# Fitting an antibody to the loops of a CHY-type domain

A site built mostly from loops poses a mixed chemical problem: greasy side chains need covering, while the amides and backbone groups beside them need hydrogen-bond partners once water is displaced. Here the site belongs to a CHY-type domain-containing protein, and the binder is an antibody Fv. The structures and binding effects, however plausible, are all computed rather than measured.

Target sequence: MTAWENAGHQVALRGVRMDAHTRCAHYHSLIDVIALKHHCCGIYYPCHLCHGELAGHEAMPWPADKFDEPAVLCGVCSTQLSPAQYLEADSCPNCQALFNPGCKAHRHLYFEADSGS

Starting design: VH: QVQLVQSGAEVKKPGASVKVSCKASGYTFTDYLIHWVRQAPGQGLEWMGYIFPYIDKTNYHQNFKDRVTMTRDTSISTAYMELSRLRSDDTAVYYCARSLNKITAPGPLAPWGQGTTVTVSS VL: DIVMSQSPSSLSASVGDRVTITCKSSQSLTSKYDGKNKLAWYQQKPGKSPKLLIYWASTRASGVPDRFSGSGSGTDFTLTISSLQPEDFATYYCQQYLSPTTFGQGTKLEIK

Modelled complex:
């Protein structure tokens, strides 16, 4: 499988058969347009399966005490969002690209659980 | 060429409903949003809402939320706007308009349909 | 909703004139992420649907003549027609798209 470093974005970004808008082999619907920063390595991946295939180490969910730091990439416009911004938004606050609402159902794979969240 | 063609003019009585169609051609219908915008005689443009055909997601302006329904039929690349409990002040030209860019919610709008005149009178 | 206010509400001008139309928003339209202004301009001729002229405050849409230009940032925006032509007789609208879209009230341009 071929990984695409950066894919036209100005951050460290890897994925399996990833397009320019950060869709990957595992999630390639029109609105699968985000990538997530993995705290273990500081690299963005479109999904946890891309990290599992490419990284060579176990994923660490993004720490709850860092939810105000950039950790979500809009694959359409390259804007970086914090987990706090992303979880409250239906679309990119910059380019207005709609996010797949189904990705938030898997938030436990990417973001540390916090009581009350 | 990218084109939006709307259904013909309607005359309705107060209390009735109207359903306007917007048939898209020249592009992948599910890739772009369809907005609905109306214009009362001699007045400006009033945004009513949008539909994103890919996932049947809608967003309605608060002023229309309890009376408007936006739907689509992806098999014929057509969006619909239905406005219920019509009043005389709903008399307007109703436009559909496509988002300029794929998958973006609010944004520039191009192209526009030709407009559908809806007249509500007793 | 972000309120968009246009001025003047109408104006008359002659072919060849330079025309300026102003749009003001109740909140800044500048994105804090990329510095772009989420503002568009439309032309609407009588009996016709609107036509996109300018987006991102200053980017000309495809096929729009060079005489149309947009400028401004934040809350204050200007559409300029550098040398008015007979076909420019129309009503002009600004649109914000930083939040759910709202339009200005329109500026009617009449040719003397």
């Amino acid at each position: 499988m071929t990984a695409w470093e950066n894919a036209g974005h100005q951050v460290a970004l890897r994925g399996v058969r990833m397009d320019a808008h950060t869709r990957c082999a595992h999630y390639h619907s029109l609105i699968d347009v985000i990538a997530l920063k993995h705290h273990c390595c500081g690299i963005y991946y479109p999904c946890h399966l891309c990290h599992g295939e490419l990284a060579g180490h176990e994923a660490m969910p993004w720490p709850a005490d860092k939810f105000d730091e950039p950790a979500v990439l809009c694959g359409v416009c390259s804007t970086q969002l914090s987990p706090a911004q992303y979880l409250e938004a239906d679309s990119c606050p910059n380019c207005q690209a709609l996010f797949n609402p189904g990705c938030k159902a898997h938030r436990h794979l990417y973001f540390e659980a916090d009581s009350g969240s | 060429q990218v084109q939006l063609v709307q259904s013909g003019a309607e005359v309705k009585k107060p209390g009735a409903s109207v359903k306007v169609s917007c048939k898209a051609s020249g592009y992948t219908f599910t890739d772009y949003l369809i907005h609905w915008v109306r214009q009362a005689p001699g007045q400006g443009l009033e945004w009513m809402g949008y539909i994103f055909p890919y996932i049947d997601k809608t967003n309605y302006h608060q002023n229309f939320k309890d009376r408007v329904t936006m739907t689509r039929d992806t098999s014929i690349s057509t969006a619909y706007m239905e406005l219920s409990r019509l009043r005389s002040d709903d008399t307007a030209v109703y436009y559909c308009a496509r988002s300029l860019n794929k998958i973006t919610a609010p944004g520039p709008l191009a192209p526009w349909g030709q407009g559908t005149t809806v007249t509500v009178s007793s | 909703d972000i309120v968009m206010s246009q001025s003047p509400s109408s104006l008359s001008a002659s072919v060849g004139d330079r025309v300026t139309i102003t749009c003001k928003s109740s909140q800044s339209l500048t994105s804090k992420y990329d510095g772009k202004n989420k503002l568009a301009w439309y032309q609407q001729k009588p009996g016709k649907s609107p036509k996109l002229l300018i987006y991102w405050a200053s980017t000309r849409a495809s096929g729009v003549p060079d005489r149309f230009s947009g400028s401004g940032s934040g809350t204050d925006f200007t559409l300029t027609i550098s040398s008015l032509q007979p076909e420019d007789f129309a009503t002009y609208y600004c649109q914000q798209y930083l939040s759910p879209t709202t339009f200005g009230q329109g500026t009617k341009l009449e040719i003397k």

Numbering runs sequentially along each chain. Binder residues are marked VH or VL, and all others are the target's.

## 1. VH Ile55 and Ala105

The first design puts aspartate in place of VH Ile55, which rests against target Ile31 and Pro101, and leucine in place of VH Ala105, whose backbone hydrogen-bonds to that of Gln96. If these swaps are introduced, binding is predicted to weaken. No reliable pose emerges; charge on a greasy patch or crowding by leucine could be responsible. The start remains the running best.

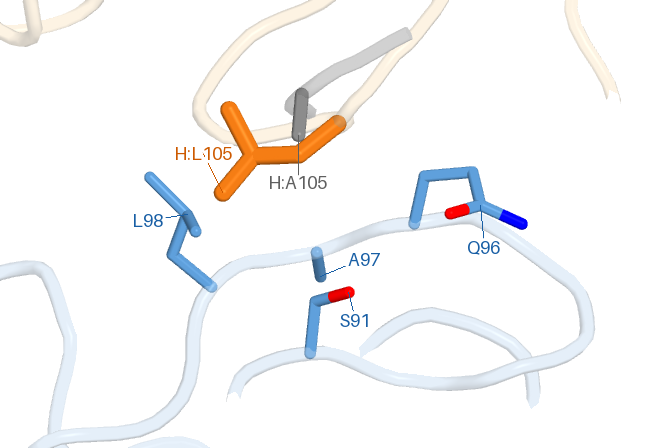
Leucine in place of VH Ala105, overlaid on the earlier pose near Gln96, Ala97 and Leu98, with the old side chain gray, the new one orange and target residues blue. Dashes in these pictures mark polar contacts in a single prediction; the text counts only contacts that most of the models share.

## 2. VH Phe52

Isoleucine goes in place of VH Phe52, whose ring spans target Leu30, Ile31 and Leu98 from CDR-H2. Taken on its own, this swap appears to disfavor predicted binding. The pose is uncertain, but a smaller, branched side chain probably cannot cover all three.

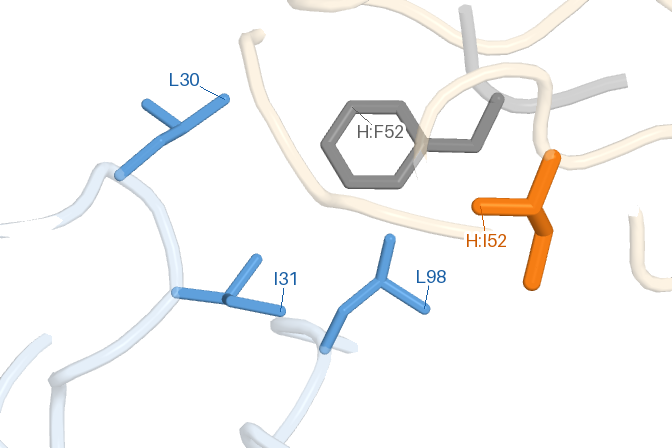
Isoleucine in place of VH Phe52, beside Leu30, Ile31 and Leu98.

## 3. VH Thr104 and VL Ser31

This design has valine in place of VH Thr104, which leans on target Gln96, and glycine in place of VL Ser31, which hydrogen-bonds to Asn94. With both applied, predicted binding is reduced, so the pair is dropped. There is no dependable pose to show which swap matters.

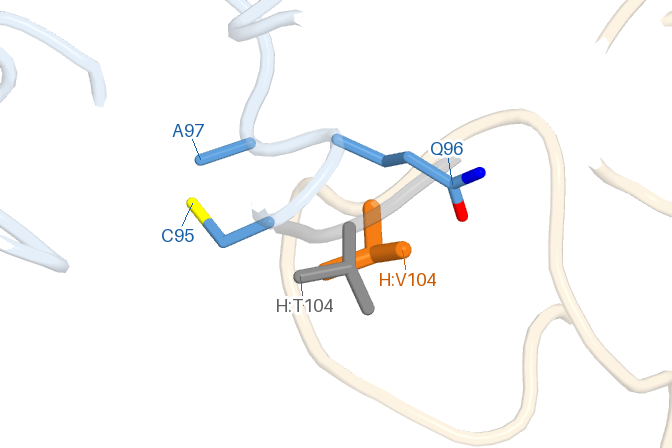
Valine in place of VH Thr104, near Cys95, Gln96 and Ala97.

## 4. VH Thr104

Now valine in place of VH Thr104, against target Gln96, is the only swap. If it is introduced, binding is predicted to improve, and this becomes the running best. Valine still touches Gln96, perhaps with less cost for shedding water than threonine. The comparison points to VL Gly31 as the liability in design 3.

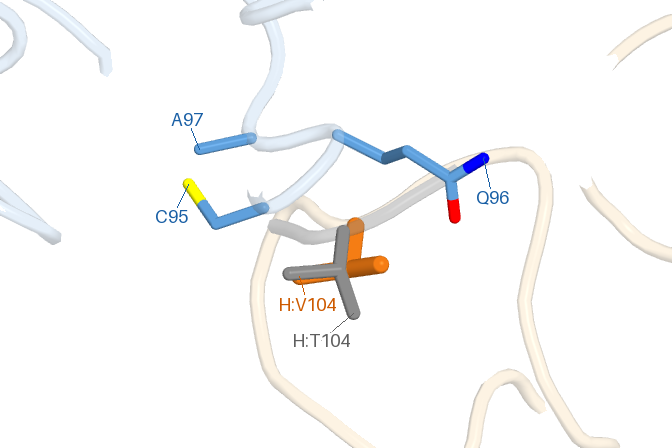
Valine in place of VH Thr104, with Cys95, Gln96 and Ala97.

## 5. VH Ile103

Leucine goes in place of VH Ile103, a CDR-H3 residue that nestles among target Leu30, Ile31, Val33 and Ala97 and pairs backbones with Leu98. Taken alone, it appears to disfavor predicted binding strongly. No trustworthy pose results, but the two residues are isomers, so shape is the likely issue.

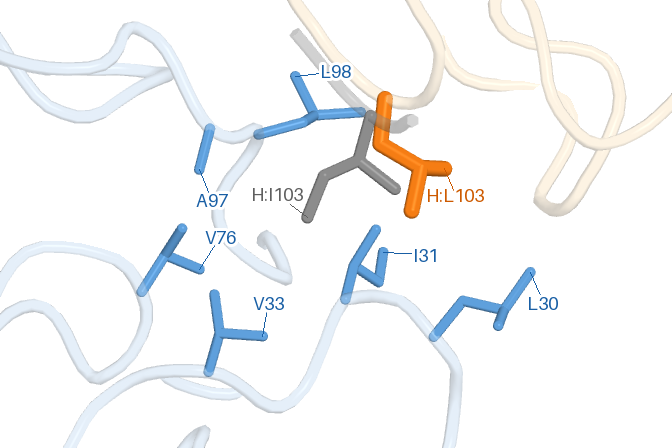
Leucine in place of VH Ile103, among Leu30, Ile31, Val33 and Ala97.

## 6. VL Tyr33

Histidine goes in place of VL Tyr33 in CDR-L1, which in the running best covers target Thr79, Pro93 and Asn94 and hydrogen-bonds to Gln85. With this swap applied, predicted binding is greatly reduced. The pose is unresolved, though the shorter ring plausibly covers less and falls short of Gln85.

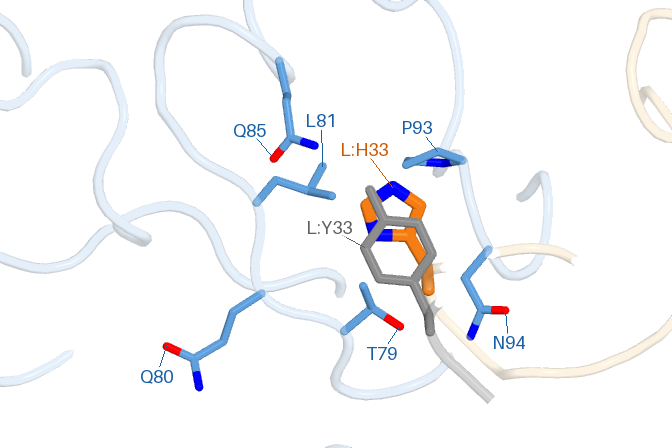
Histidine in place of VL Tyr33, overlaid on the earlier pose near Thr79, Gln85, Pro93 and Asn94.

## 7. VH Asp31 and Tyr54

Here leucine stands in place of VH Asp31, which touches target Leu30, and aspartate in place of VH Tyr54, which lies across Ser29, Leu30 and Ile31 and hydrogen-bonds to the Leu30 backbone. If both are introduced, binding is expected to weaken sharply. No clear pose emerges. Trading a ring for a charge beside nonpolar residues looks costly, but neither swap is isolated.

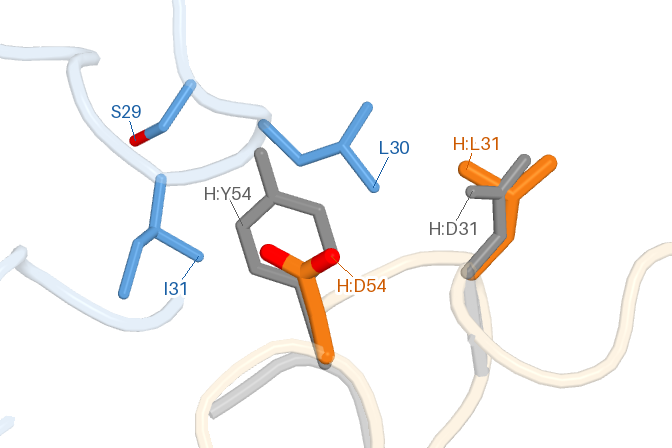
Aspartate in place of VH Tyr54 and leucine in place of VH Asp31, near Ser29, Leu30 and Ile31.

## 8. VH Ile55 and Gly107

Leucine goes in place of VH Ile55, against target Ile31 and Pro101, and asparagine in place of VH Gly107, which grazes Gln96. Taken together, they appear to disfavor predicted binding strongly. Without a reliable pose, altered branching and strain in CDR-H3 both remain possible causes.

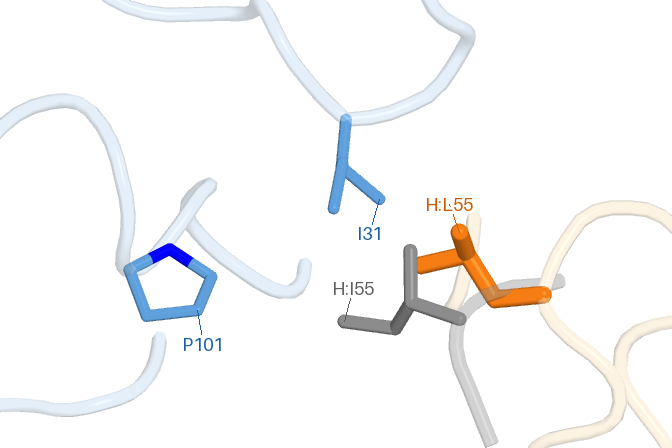
Leucine in place of VH Ile55, beside Ile31 and Pro101.

## 9. VL Ser31 and Tyr33

This design has isoleucine in place of VL Ser31 and phenylalanine in place of VL Tyr33, the hydrogen-bond partners of target Asn94 and Gln85 respectively. With both applied, computed binding is greatly reduced. The pose is uncertain, but removing two hydroxyls probably leaves this polar patch poorly matched.

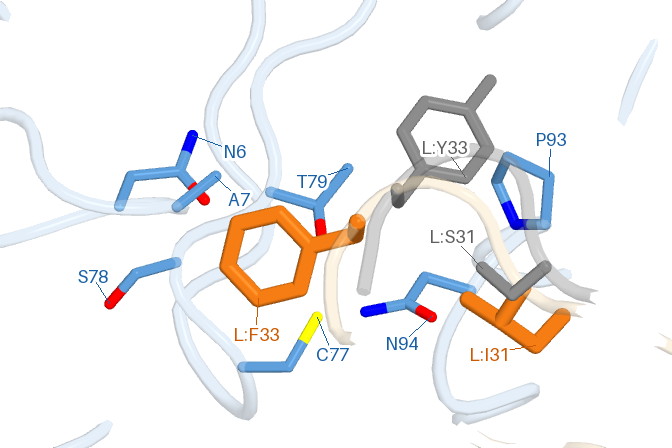
Phenylalanine in place of VL Tyr33 and isoleucine in place of VL Ser31, overlaid on the earlier pose near Thr79, Pro93 and Asn94.

## 10. VH Tyr50

Tryptophan goes in place of VH Tyr50, which only brushes target Leu98. If it is introduced, binding is predicted to stay about the same, so the running best keeps tyrosine. Tryptophan finds no lasting contact, suggesting a peripheral position. Elsewhere, VH Val104 gains contact with Ala97, and VH Ile55 loses Pro101.

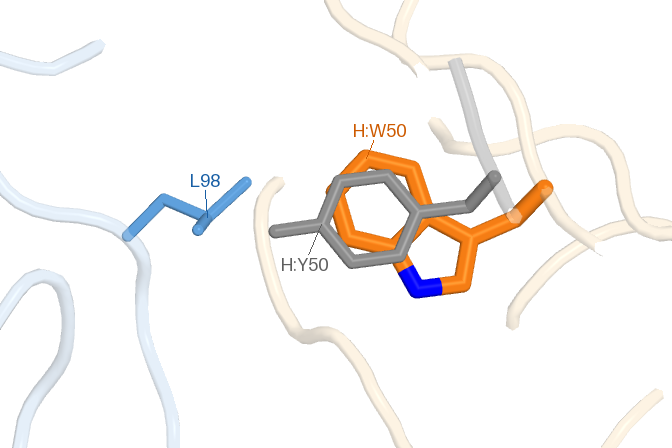
Tryptophan in place of VH Tyr50, near Leu98.

## 11. VH Tyr54 and Pro106

Phenylalanine goes in place of VH Tyr54, which covers target Ser29 through Ile31 and bonds to the Leu30 backbone, and valine in place of VH Pro106, against Gln96. With both applied, predicted binding is greatly enhanced, giving a new running best.

Phenylalanine keeps Leu30 and Ile31 but loses Ser29 and the hydrogen bond, while valine still meets Gln96. VH Lys57 gains packing against Asp90, and VL Tyr97 loses a backbone hydrogen bond to Gln96. These contacts do not explain so large a gain; removing proline may let CDR-H3 settle better.

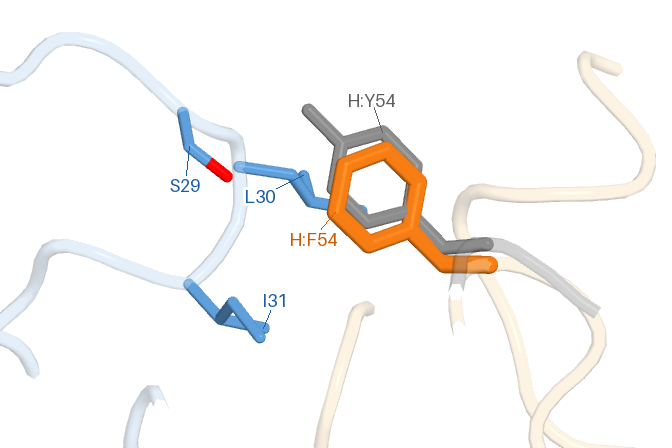
Phenylalanine in place of VH Tyr54, beside Ser29, Leu30 and Ile31.

## 12. VH Leu33 and Phe54

Valine goes in place of VH Leu33, which touches target Leu98, and tyrosine returns in place of VH Phe54, over Leu30 and Ile31. Taken together, they appear to favor predicted binding, and both join the running best.

Valine only skims Leu98, tyrosine keeps the ring contacts without regaining its hydrogen bond, and VH Val104 leaves Gln96. None of this accounts for the gain. It does hint that VH Val106 matters more than phenylalanine in design 11, though neither is tested alone.

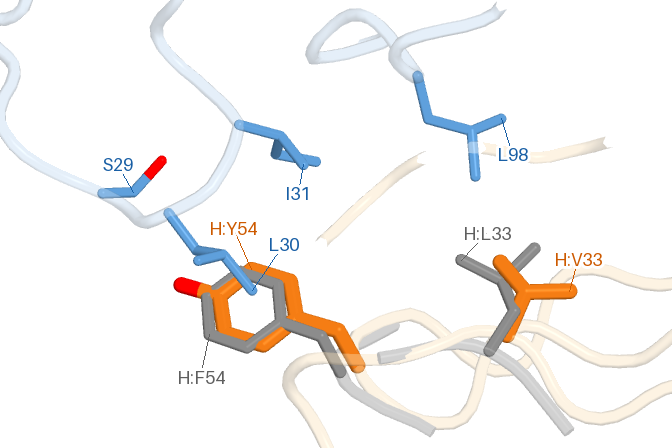
Tyrosine in place of VH Phe54 and valine in place of VH Leu33, near Leu30, Ile31 and Leu98.

## 13. VL Tyr33

Leucine goes in place of VL Tyr33, which covers target Thr79, Pro93 and Asn94 and bonds to Gln85. If it is introduced, binding is predicted to weaken. Leucine keeps all three packing partners, and VL Asp34 adds packing against Asn94, but the Gln85 bond disappears. Tyrosine's long-reaching hydroxyl probably matters, which also fits the histidine and phenylalanine designs.

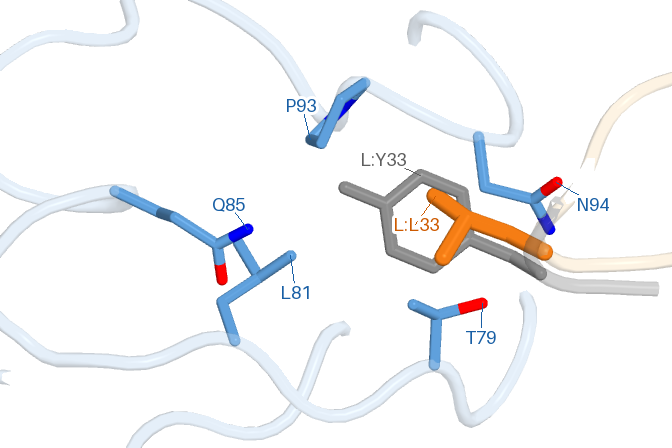
Leucine in place of VL Tyr33, near Thr79, Gln85, Pro93 and Asn94.

## 14. VH Ile103 and VL Lys38

Glutamate goes in place of VH Ile103, among target Leu30, Ile31, Val33 and Ala97, and asparagine in place of VL Lys38, which hydrogen-bonds to the Asn94 backbone. With both applied, modelled binding is greatly reduced.

Glutamate forms a salt bridge with Arg23 and keeps the Leu98 backbone bond, but packs against Leu30 alone. Asparagine makes no stable contact. These losses seem to outweigh both the salt bridge and the renewed contacts of VH Tyr54 with Ser29 and VH Val104 with Gln96.

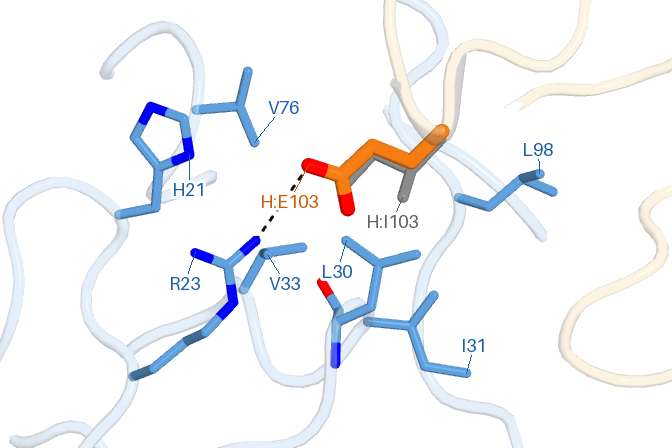
Glutamate in place of VH Ile103, near target Arg23, Leu30, Ile31 and Val33.

## 15. VH Tyr54 and VL Asp34

This design has tryptophan in place of VH Tyr54, over target Leu30 and Ile31, and asparagine in place of VL Asp34, which hydrogen-bonds to Asn94. Taken together, they appear to disfavor predicted binding strongly. Tryptophan keeps both contacts, whereas asparagine hardly reaches Asn94. The lost bond is a plausible cause, though the bulkier ring may contribute.

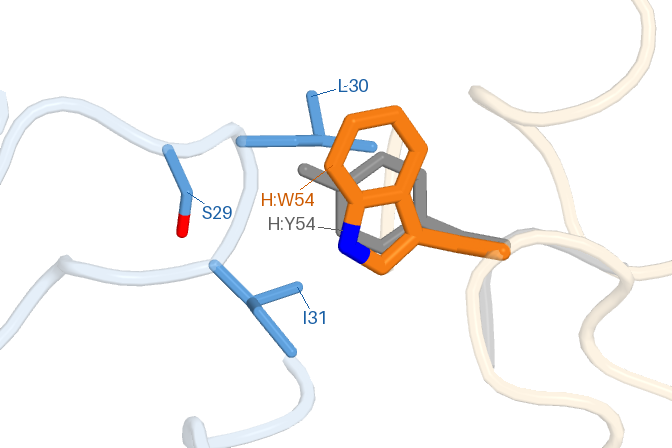
Tryptophan in place of VH Tyr54, beside Ser29, Leu30 and Ile31.

## 16. VH Lys57 and Ile103

Leucine goes in place of VH Lys57, which forms a salt bridge with target Asp90 and lies along Leu98, and serine in place of VH Ile103, in its nonpolar pocket. If both are introduced, binding is expected to weaken sharply.

Leucine loses the salt bridge and only grazes Leu98. Serine keeps Leu30 and the backbone bond but gives up target Ile31, Val33 and Ala97. Both losses probably count, and added packing of VH Val104 against Gln96 and VL Asp34 against Asn94 does not compensate.

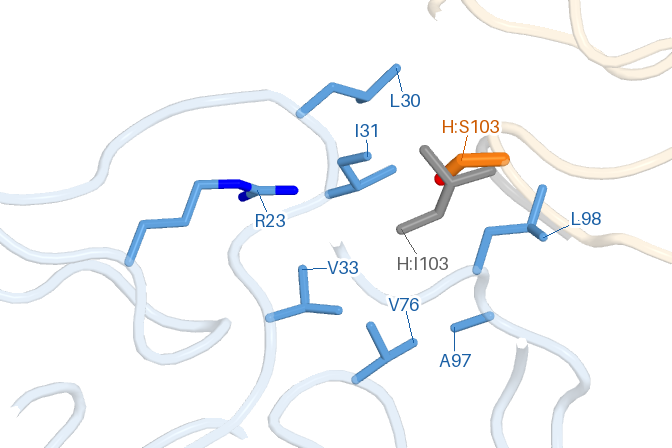
Serine in place of VH Ile103, among target Leu30, Ile31, Val33 and Ala97.

## 17. VH Asp31 and VL Tyr33

Phenylalanine goes in place of VH Asp31, beside target Leu30, and histidine in place of VL Tyr33, the partner of Thr79, Gln85, Pro93 and Asn94. With both applied, predicted binding is reduced, and neither is kept. Phenylalanine still touches Leu30, while histidine loses Pro93 and Gln85. Given design 6, histidine is the likelier cause.

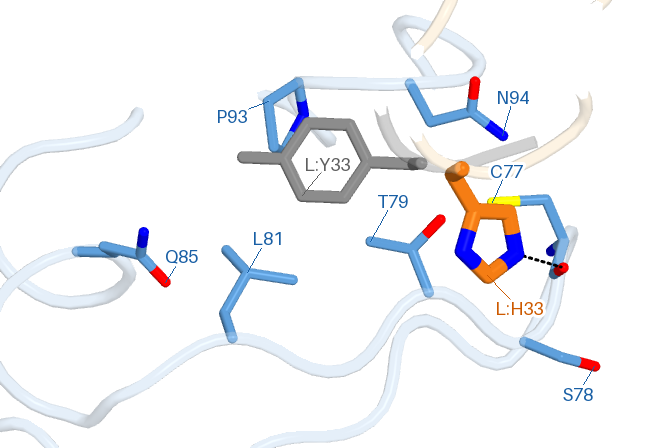
Histidine in place of VL Tyr33, near Thr79, Gln85, Pro93 and Asn94.

## What this target wants

Design 12 ranks best overall, with predicted binding far better than the start and a confidently modelled interface. It carries valine in place of VH Leu33, VH Thr104 and VH Pro106.

Final design: VH: QVQLVQSGAEVKKPGASVKVSCKASGYTFTDYVIHWVRQAPGQGLEWMGYIFPYIDKTNYHQNFKDRVTMTRDTSISTAYMELSRLRSDDTAVYYCARSLNKIVAVGPLAPWGQGTTVTVSS VL: DIVMSQSPSSLSASVGDRVTITCKSSQSLTSKYDGKNKLAWYQQKPGKSPKLLIYWASTRASGVPDRFSGSGSGTDFTLTISSLQPEDFATYYCQQYLSPTTFGQGTKLEIK

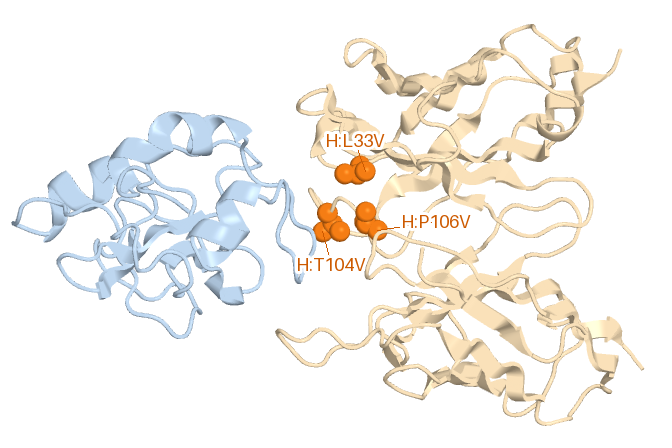
The final complex, with the target pale blue, the binder pale orange and side chains that differ from the start as orange spheres.

The predictions favor closely fitted nonpolar cover over target Leu30, Ile31 and Leu98, supplied by VH Phe52, isoleucines at VH 55 and 103, and tyrosine or phenylalanine at VH 54. Backbone bonds from VH Ile103 and VH Ala105 hold Leu98 and Gln96, and VH Lys57 pairs with Asp90. On the polar side, they favor VL Tyr33 reaching Gln85, with VL Ser31, VL Asp34 and VL Lys38 hydrogen-bonding around Asn94.

The predicted gains come with valines at the margins of these contacts, although only VH Val104 is tested alone. The predictions argue against reshaping VH Ile103, shrinking VH Phe52 or replacing VL Tyr33. On the less direct evidence of paired swaps, they also disfavor putting acidic side chains on the greasy patch or stripping Asn94 of its partners.